Nanobody design against an Actinomycetes acetyltransferase

This site on an Actinomycetes acetyltransferase posed a problem of mixed chemistry. Aromatic and aliphatic side chains lay among acids and arginines, so a binder had to cover greasy surface while accommodating charges of both signs.

Target sequence: MAEKSWQLRQDDRLVGTLTLEEIDMFWSDCRFEPAPAWDDLRPLFAASRDAWVRGDEEAALAADEAIHAEGLILVPDEGGDPITDFLIRINGETARFRH

Starting nanobody: QVQLVETGGGLVQPGGSLRLSCTASGFTLRKYDSRWVRQAPGKGLEWLSGIAAYDDTTTYADSVKGRFTISRDNAKNTLYLQMNSLQPDDTAVYFCAATSEGAWYAYGGGGGGEYWGQGTQVTVSS

Co-folded model of the target and the binder:
Amino acid sequence: MAEKSWQLRQDDRLVGTLTLEEIDMFWSDCRFEPAPAWDDLRPLFAASRDAWVRGDEEAALAADEAIHAEGLILVPDEGGDPITDFLIRINGETARFRH
Amino acid sequence: QVQLVETGGGLVQPGGSLRLSCTASGFTLRKYDSRWVRQAPGKGLEWLSGIAAYDDTTTYADSVKGRFTISRDNAKNTLYLQMNSLQPDDTAVYFCAATSEGAWYAYGGGGGGEYWGQGTQVTVSS
């Protein structure tokens, strides 16, 4: 069975590649391979991670909104329509998303 | 003190219905991804259904789709599983579980850092 994967992109820049490893309910749990543009977004994702870990709901939801405002898309490697409305978590070399 | 408590299990005839409840204390259930899981005698855990934190997106295992319905009452801080058309092979201990967004970051998914109830027995027999 072919491995499902997506390019996480911001405009015409590749942020990284997500490769599906498991479906956990409504989450697609993926391996994440960063590209150089990821460094520009790392602080936003770190802020989200840190807020969720410490249980600061207001900060966590605000950080998630800041990430959403970056206009990220998931482009399927096998072709098809980009995914534009999704929630994404990235932690090191792992990620998960849902829509 | 954090706790999940399942209720509503019991003995029911084939074709019958039961509604399970799972009440959370010490945390707000709406903020957690929640799920129902069962364990039949001598078997491993079988995931049945989940409901997402905040937006209430639901999903179901193929084995129960159309017969079971998950829901959450945020005012009562309670998760429900409505089970219809029960058959003998639905006999199991049923558990609820809840996972925060922080747990995925800390444990990477796969059940680590979840809160679990004690389970409630459902027996489907003539």

The structures and every rise or fall in binding were computed, and none was checked by experiment. Numbering is sequential along each chain, not by an antibody scheme. Mutations were made in the running best binder, and the partners named for each binder residue belong to the target.

1. The binder was altered by Tyr105Met in CDR3, where tyrosine had lain against target Arg49, Trp52, Val53, Arg89 and Asn91. Its predicted grip was greatly loosened. Methionine kept a backbone hydrogen bond to Asn91 but lost packing against Val53 and Asn91, suggesting that a slender chain could not replace the broad ring.

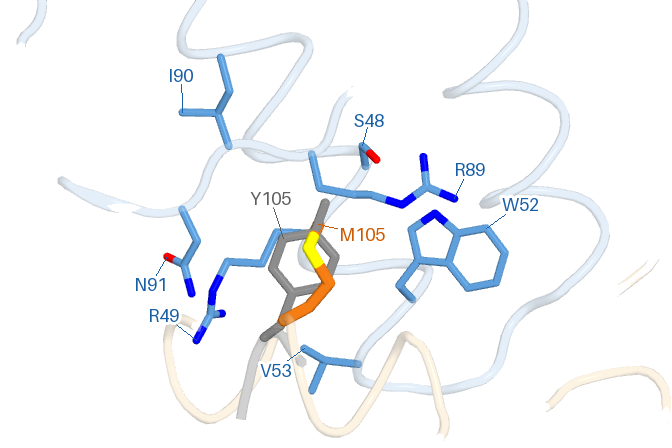
Tyr105Met beside target Arg49, Trp52, Val53 and Asn91, with the old side chain gray, the new one orange and target residues blue. Here and below, any dashes link polar atoms that lie close in one sampled model; the text follows the consensus of the predictions, so the two can differ.

2. Gly102Leu replaced a CDR3 glycine that grazed target Trp52 and Val53. Against the running best, it lowered predicted affinity. Leucine did meet Val53, so contacts alone did not explain the loss; its bulk may have strained the loop.

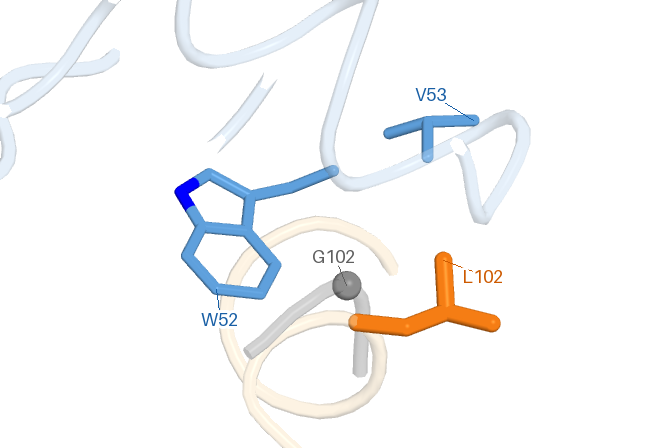
Gly102Leu beside target Trp52 and Val53.

3. Ser34Tyr, Gly102Tyr and Trp104Met came together. Binder Ser34 had skimmed target Met25, Gly102 had grazed Trp52 and Val53, and Trp104 had covered strand residues Arg89, Asn91 and Thr94 to Arg96. The mutations rendered the binder far less potent in prediction. Tyr102 reached Trp52, and Met104 kept the tryptophan's partners and added Ile90, leaving the cause unclear.

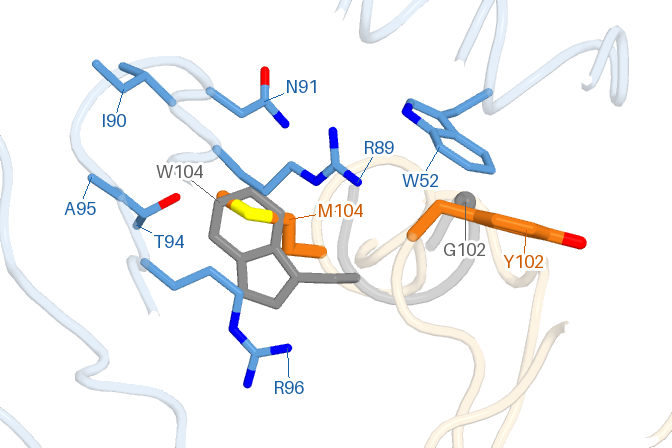
Trp104Met and Gly102Tyr beside target Trp52, Arg89, Asn91 and Arg96.

4. Asp33Glu lengthened a CDR1 acid that touched target Phe26 and hydrogen-bonded to Trp27. Our model estimated that it boosted binding, and it was carried forward. Glutamate kept both contacts and added Met25, probably because the extra methylene reached further along the target loop.

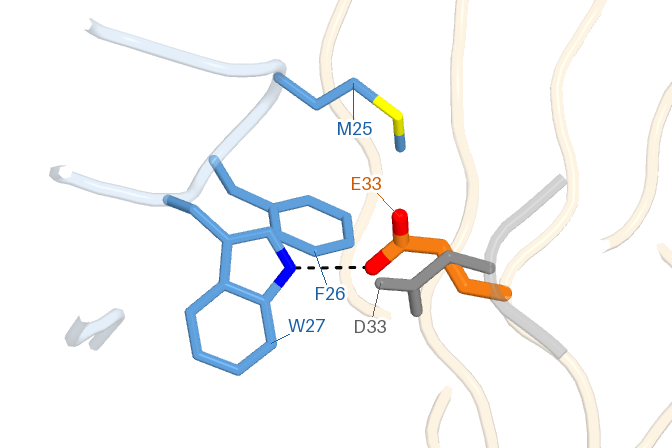
Asp33Glu beside target Met25, Phe26 and Trp27.

5. CDR1 was altered by Glu33Phe, Ser34Trp and Arg35Leu, where the glutamate had engaged target Met25 to Trp27 and the other two had bordered Met25. The computed grip was much loosened. Phe33 lay against Phe26, Trp27 and Arg98 but could not hydrogen-bond to Trp27, one plausible cost of making this stretch greasy.

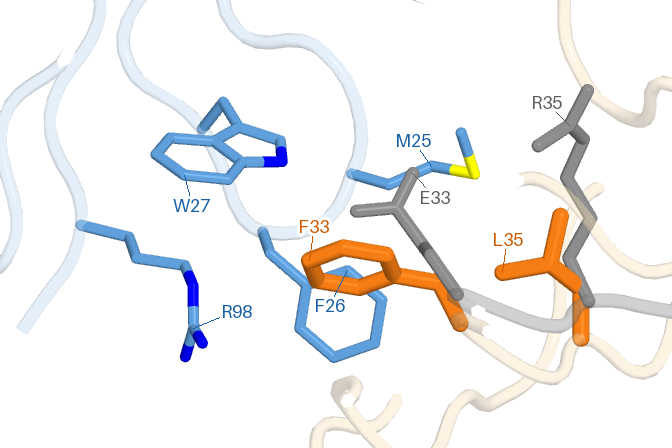
Glu33Phe and Arg35Leu beside target Met25, Phe26, Trp27 and Arg98.

6. Gly102Ala added a methyl where glycine had brushed target Trp52 and Val53. It kept predicted affinity near baseline and was not retained. Alanine touched the same pair just as lightly and seemed small enough to be tolerated, although some contacts elsewhere lapsed.

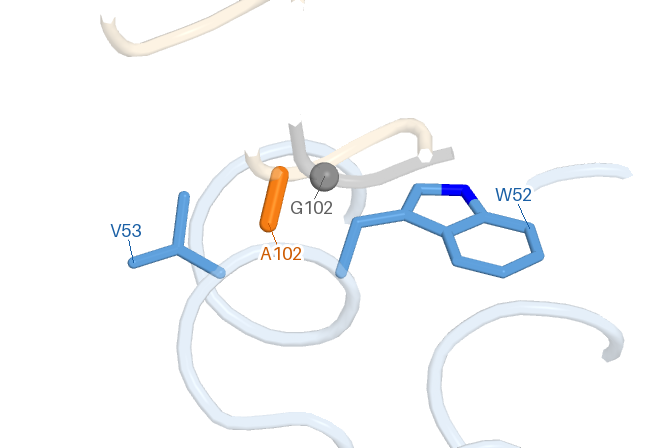
Gly102Ala beside target Trp52 and Val53.

7. Tyr54Ile, Asp55Gln and Glu101Val replaced a CDR2 ring that touched target Trp52 and hydrogen-bonded to Glu57, and two acids paired with Arg98 and Arg89, respectively. They rendered the binder far less potent in the model. Ile54 made no stable contact, Gln55 only hydrogen-bonded to Arg98, and Val101 touched just Trp52. Losing the ring or either salt bridge could have contributed.

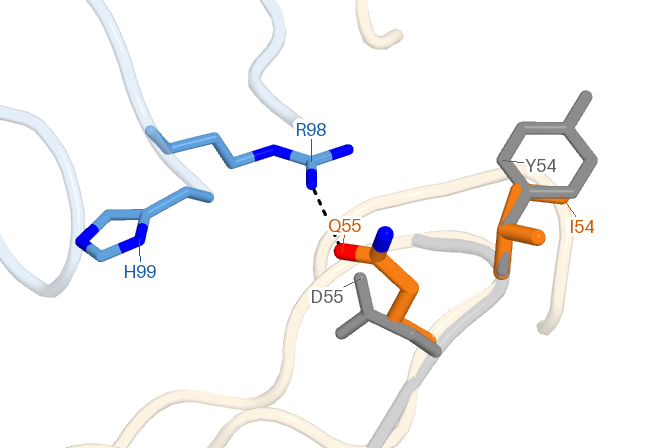
Tyr54Ile and Asp55Gln near target Arg98 and His99, with the old binder laid onto the new pose.

8. Gly102Ala returned with Ala106Leu and Gly109Arg. Of these CDR3 positions, 102 had grazed target Trp52 and Val53, while the others had no lasting partner. Our model estimated improved binding, and all three mutations were kept. Leu106 settled against Val53, and Arg109 formed salt bridges with Glu22 and Asp29. Since Gly102Ala alone had been neutral, these new contacts were the likelier source of the gain.

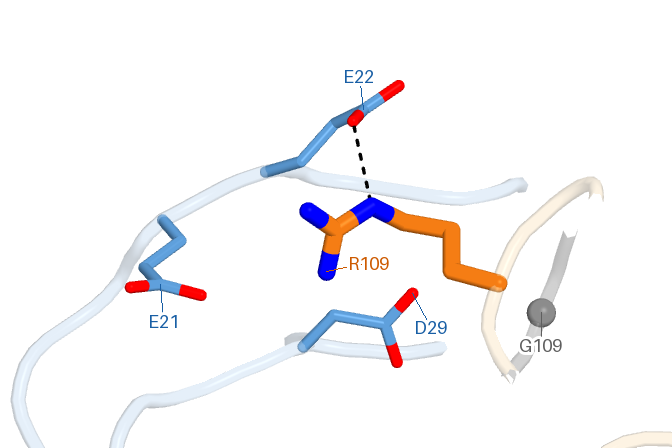
Gly109Arg beside target Glu21, Glu22 and Asp29.

9. The binder was altered by Glu33Trp, Glu101Val and Trp104Tyr. The old residues had engaged, respectively, target Met25 to Trp27, Trp52 and Arg89, and the strands from Arg89 to Arg96. The predicted grip was greatly loosened. No reliable pose emerged, so new contacts could not be assigned or the loss explained.

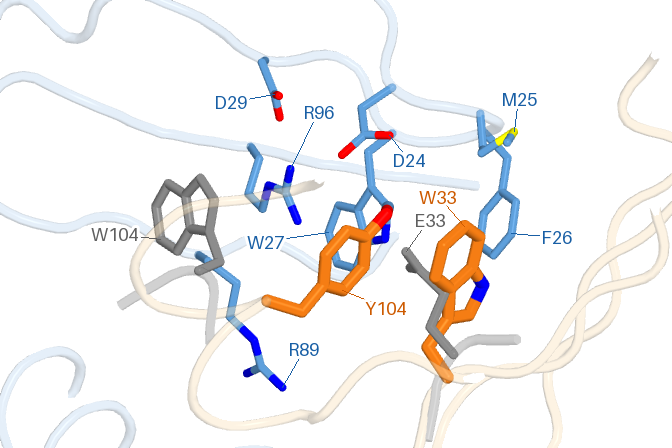
Trp104Tyr and Glu33Trp with target Phe26, Trp27, Arg89 and Arg96.

10. Lys31Ser removed a CDR1 lysine that formed a salt bridge with target Glu57. Computed affinity stayed near baseline, and the running best kept its lysine. Serine scarcely reached Glu57, but binder Arg30 took over the bridge, which may have compensated.

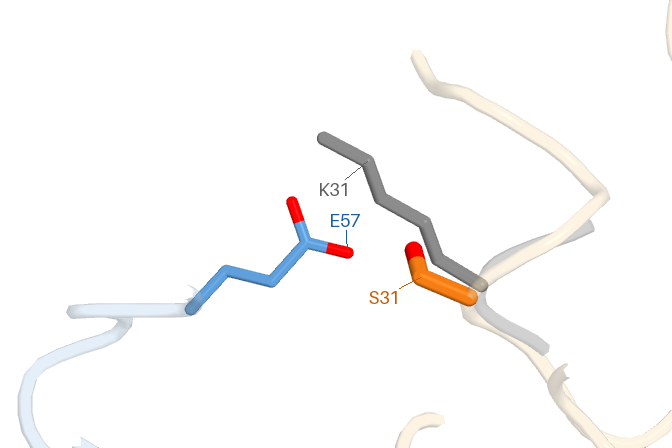
Lys31Ser beside target Glu57.

11. Ile51Tyr, Tyr105Glu and Leu106Val changed a CDR2 residue skimming target Met25 and Phe26, the ring spanning the target's helix and strand, and the leucine on Val53. They rendered the binder less potent in prediction. Tyr51 remained peripheral and Val106 still met Val53. Glu105 gained a salt bridge to Arg49 but shed the ring's other packing, apparently a poor exchange.

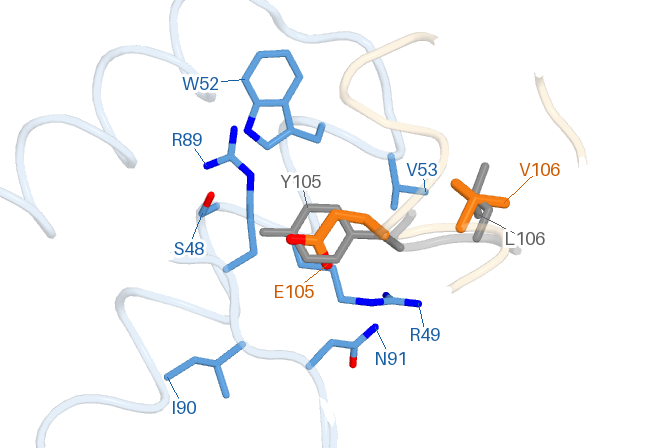
Tyr105Glu and Leu106Val beside target Arg49, Trp52, Val53 and Asn91.

12. Arg30Tyr, Thr57Leu and Gly112Val changed one residue in each CDR. Binder Arg30 had brushed target Glu57, Thr57 had grazed Phe26, Arg98 and His99, and Gly112 had no regular partner. Our model estimated that they boosted binding, and this mutant became the running best. Only Leu57 engaged the target, nestling against Phe26 and Arg98, which made it the likeliest contributor, though it was never tested alone.

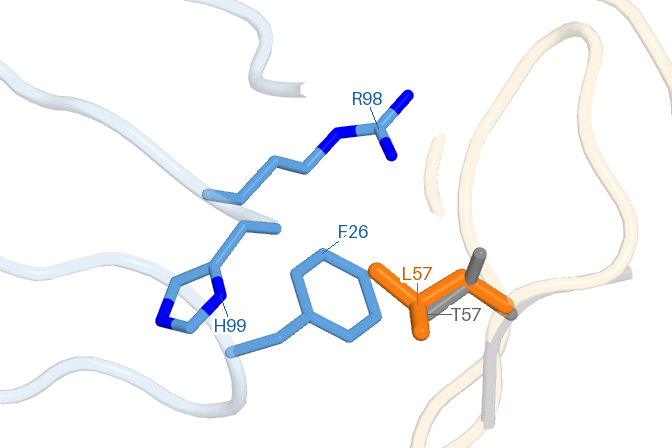
Thr57Leu beside target Phe26, Arg98 and His99.

13. The binder was altered by Tyr54Trp, Tyr105Leu and Arg109Ala. Its Tyr54 had touched target Trp52, Glu57 and Leu61, Tyr105 had spanned helix and strand, and Arg109 had met Glu21, Glu22 and Asp29. The modelled grip was loosened. Trp54 kept its packing but lost the hydrogen bond to Glu57, Leu105 packed only against Arg49 and Trp52, and Ala109 made no salt bridges. Any of these losses might have mattered.

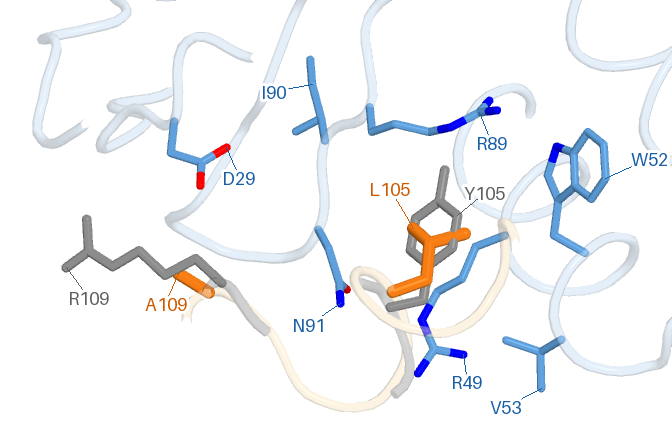
Tyr105Leu and Arg109Ala with target Asp29, Arg49, Trp52 and Asn91.

14. Arg35Val, Trp104Ala and Arg109Lys replaced an arginine paired with target Asp24, the tryptophan covering the strands, and an arginine paired with Glu21 and Glu22. Against the running best, they sharply lowered predicted affinity. Val35 touched only Met25, Ala104 lost hold of the strands, and Lys109 formed no salt bridge, hinting that positive charge alone was insufficient there.

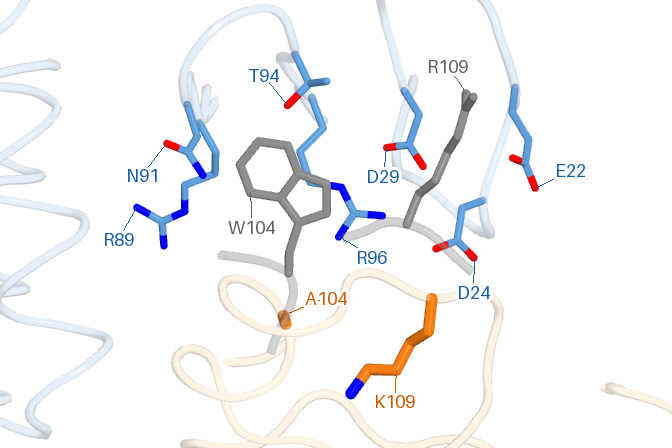
Trp104Ala and Arg109Lys beside target Glu22, Asp24, Arg89 and Arg96.

15. Ile51Thr, Ala102Trp and Tyr105Thr changed two lightly engaged residues, near target Phe26 and Trp52 respectively, and the ring between helix and strand. They rendered the binder far less potent by computation. Thr51 stayed marginal, and Thr105 kept only the backbone bond to Asn91. Trp102 reached Arg49, Trp52, Arg89 and Ile90, but a ring supplied from there apparently could not substitute.

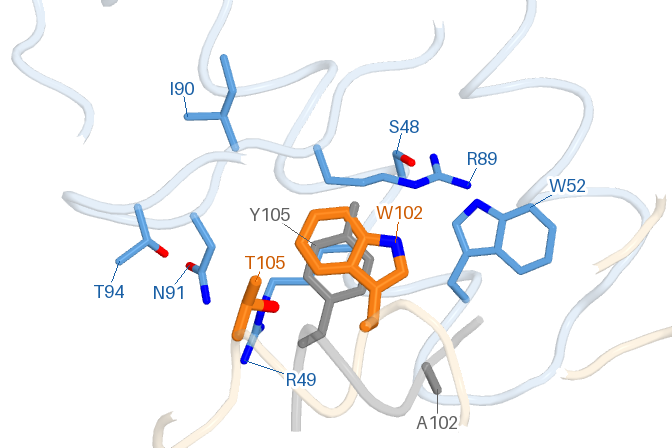
Tyr105Thr and Ala102Trp beside target Arg49, Trp52, Arg89 and Asn91.

16. Trp104Gln alone replaced the indole lying across target Arg89 to Asn91 and Thr94 to Arg96. Our model estimated that it diminished binding. Glutamine retained only Arg89, suggesting that these strands favored a broad, largely nonpolar cover.

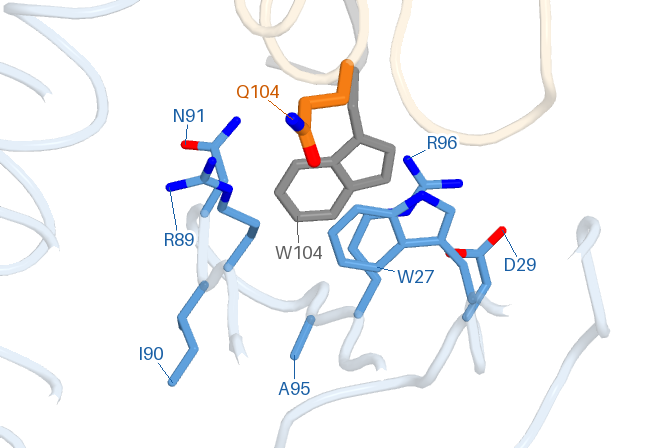
Trp104Gln beside target Arg89, Ile90, Asn91, Ala95 and Arg96.

17. The binder was altered by Leu57Ile, where leucine had rested on target Phe26 and Arg98. Its predicted grip stayed about as it was, and leucine was retained. Isoleucine held only Phe26, implying that packing against Arg98 mattered little.

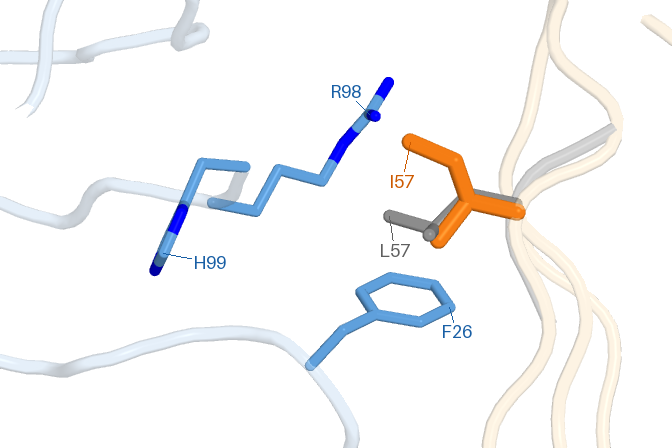
Leu57Ile beside target Phe26, Arg98 and His99.

18. Leu57Lys, Glu101Met and Ala102Val replaced that same leucine, the acid paired with target Arg89, and the alanine grazing Trp52 and Val53. Relative to the running best, they lowered computed affinity. Val102 gained packing on both helix residues, but Lys57 scarcely met Phe26, and Met101 traded its salt bridge for a backbone hydrogen bond. These losses, or crowding at 102, may have been responsible.

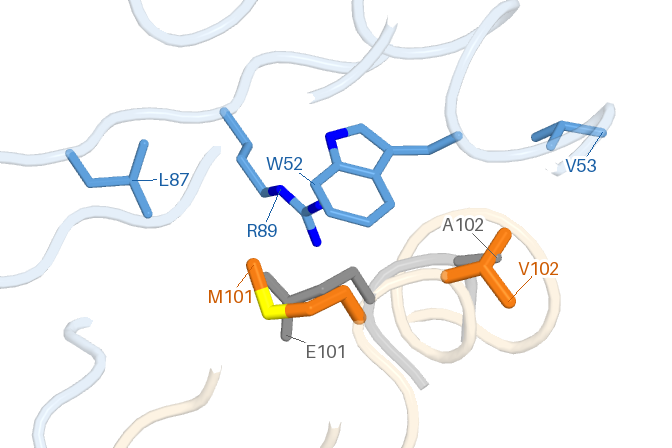
Glu101Met and Ala102Val beside target Trp52, Val53 and Arg89.

19. Lys31Asn, Ala52Glu and Tyr105Gln replaced the lysine paired with target Glu57, a CDR2 alanine on Phe26, and the tyrosine spanning helix and strand. They rendered the binder far less potent in prediction. Glu52 gained a salt bridge to Arg98, but Asn31 lost the one to Glu57, Gln105 packed only against Arg49, and binder Leu57 lost its packing. Given the first mutant, removing the ring probably contributed.

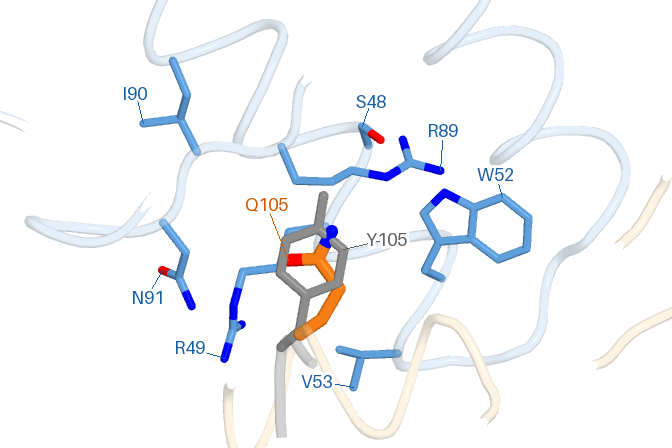
Tyr105Gln beside target Arg49, Trp52, Arg89 and Asn91.

The overall best was mutant 12, predicted to bind far better than the start. It carried Arg30Tyr, Asp33Glu, Thr57Leu, Gly102Ala, Ala106Leu, Gly109Arg and Gly112Val.

Final nanobody: QVQLVETGGGLVQPGGSLRLSCTASGFTLYKYESRWVRQAPGKGLEWLSGIAAYDDLTTYADSVKGRFTISRDNAKNTLYLQMNSLQPDDTAVYFCAATSEAAWYLYGRGGVGEYWGQGTQVTVSS

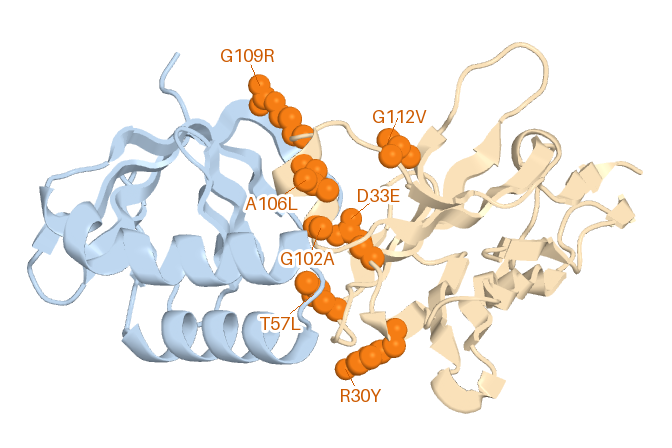
The final complex, with the target pale blue, the binder pale orange and side chains differing from the start as orange spheres.

The predictions favored two large CDR3 aromatics: binder Trp104 across the target's strands, and Tyr105 between helix and strand. Single mutations supported both, along with glutamate over aspartate at binder position 33, facing target Met25 to Trp27.

Combined mutations gave less direct support for binder Leu106 on target Val53, a branched hydrophobe at 57 on Phe26, and Tyr54 on Trp52 and Glu57. They also pointed to matched charges, with binder Arg35 and Arg109 facing the target's acids, and binder Asp55 and Glu101 facing its Arg98 and Arg89. Binder Lys31 appeared dispensable, at least while Arg30 was present.

The predictions disfavored anything larger than alanine at binder position 102, every replacement tried at 104 or 105, and designs that gave up aromatic packing, even when they gained a salt bridge.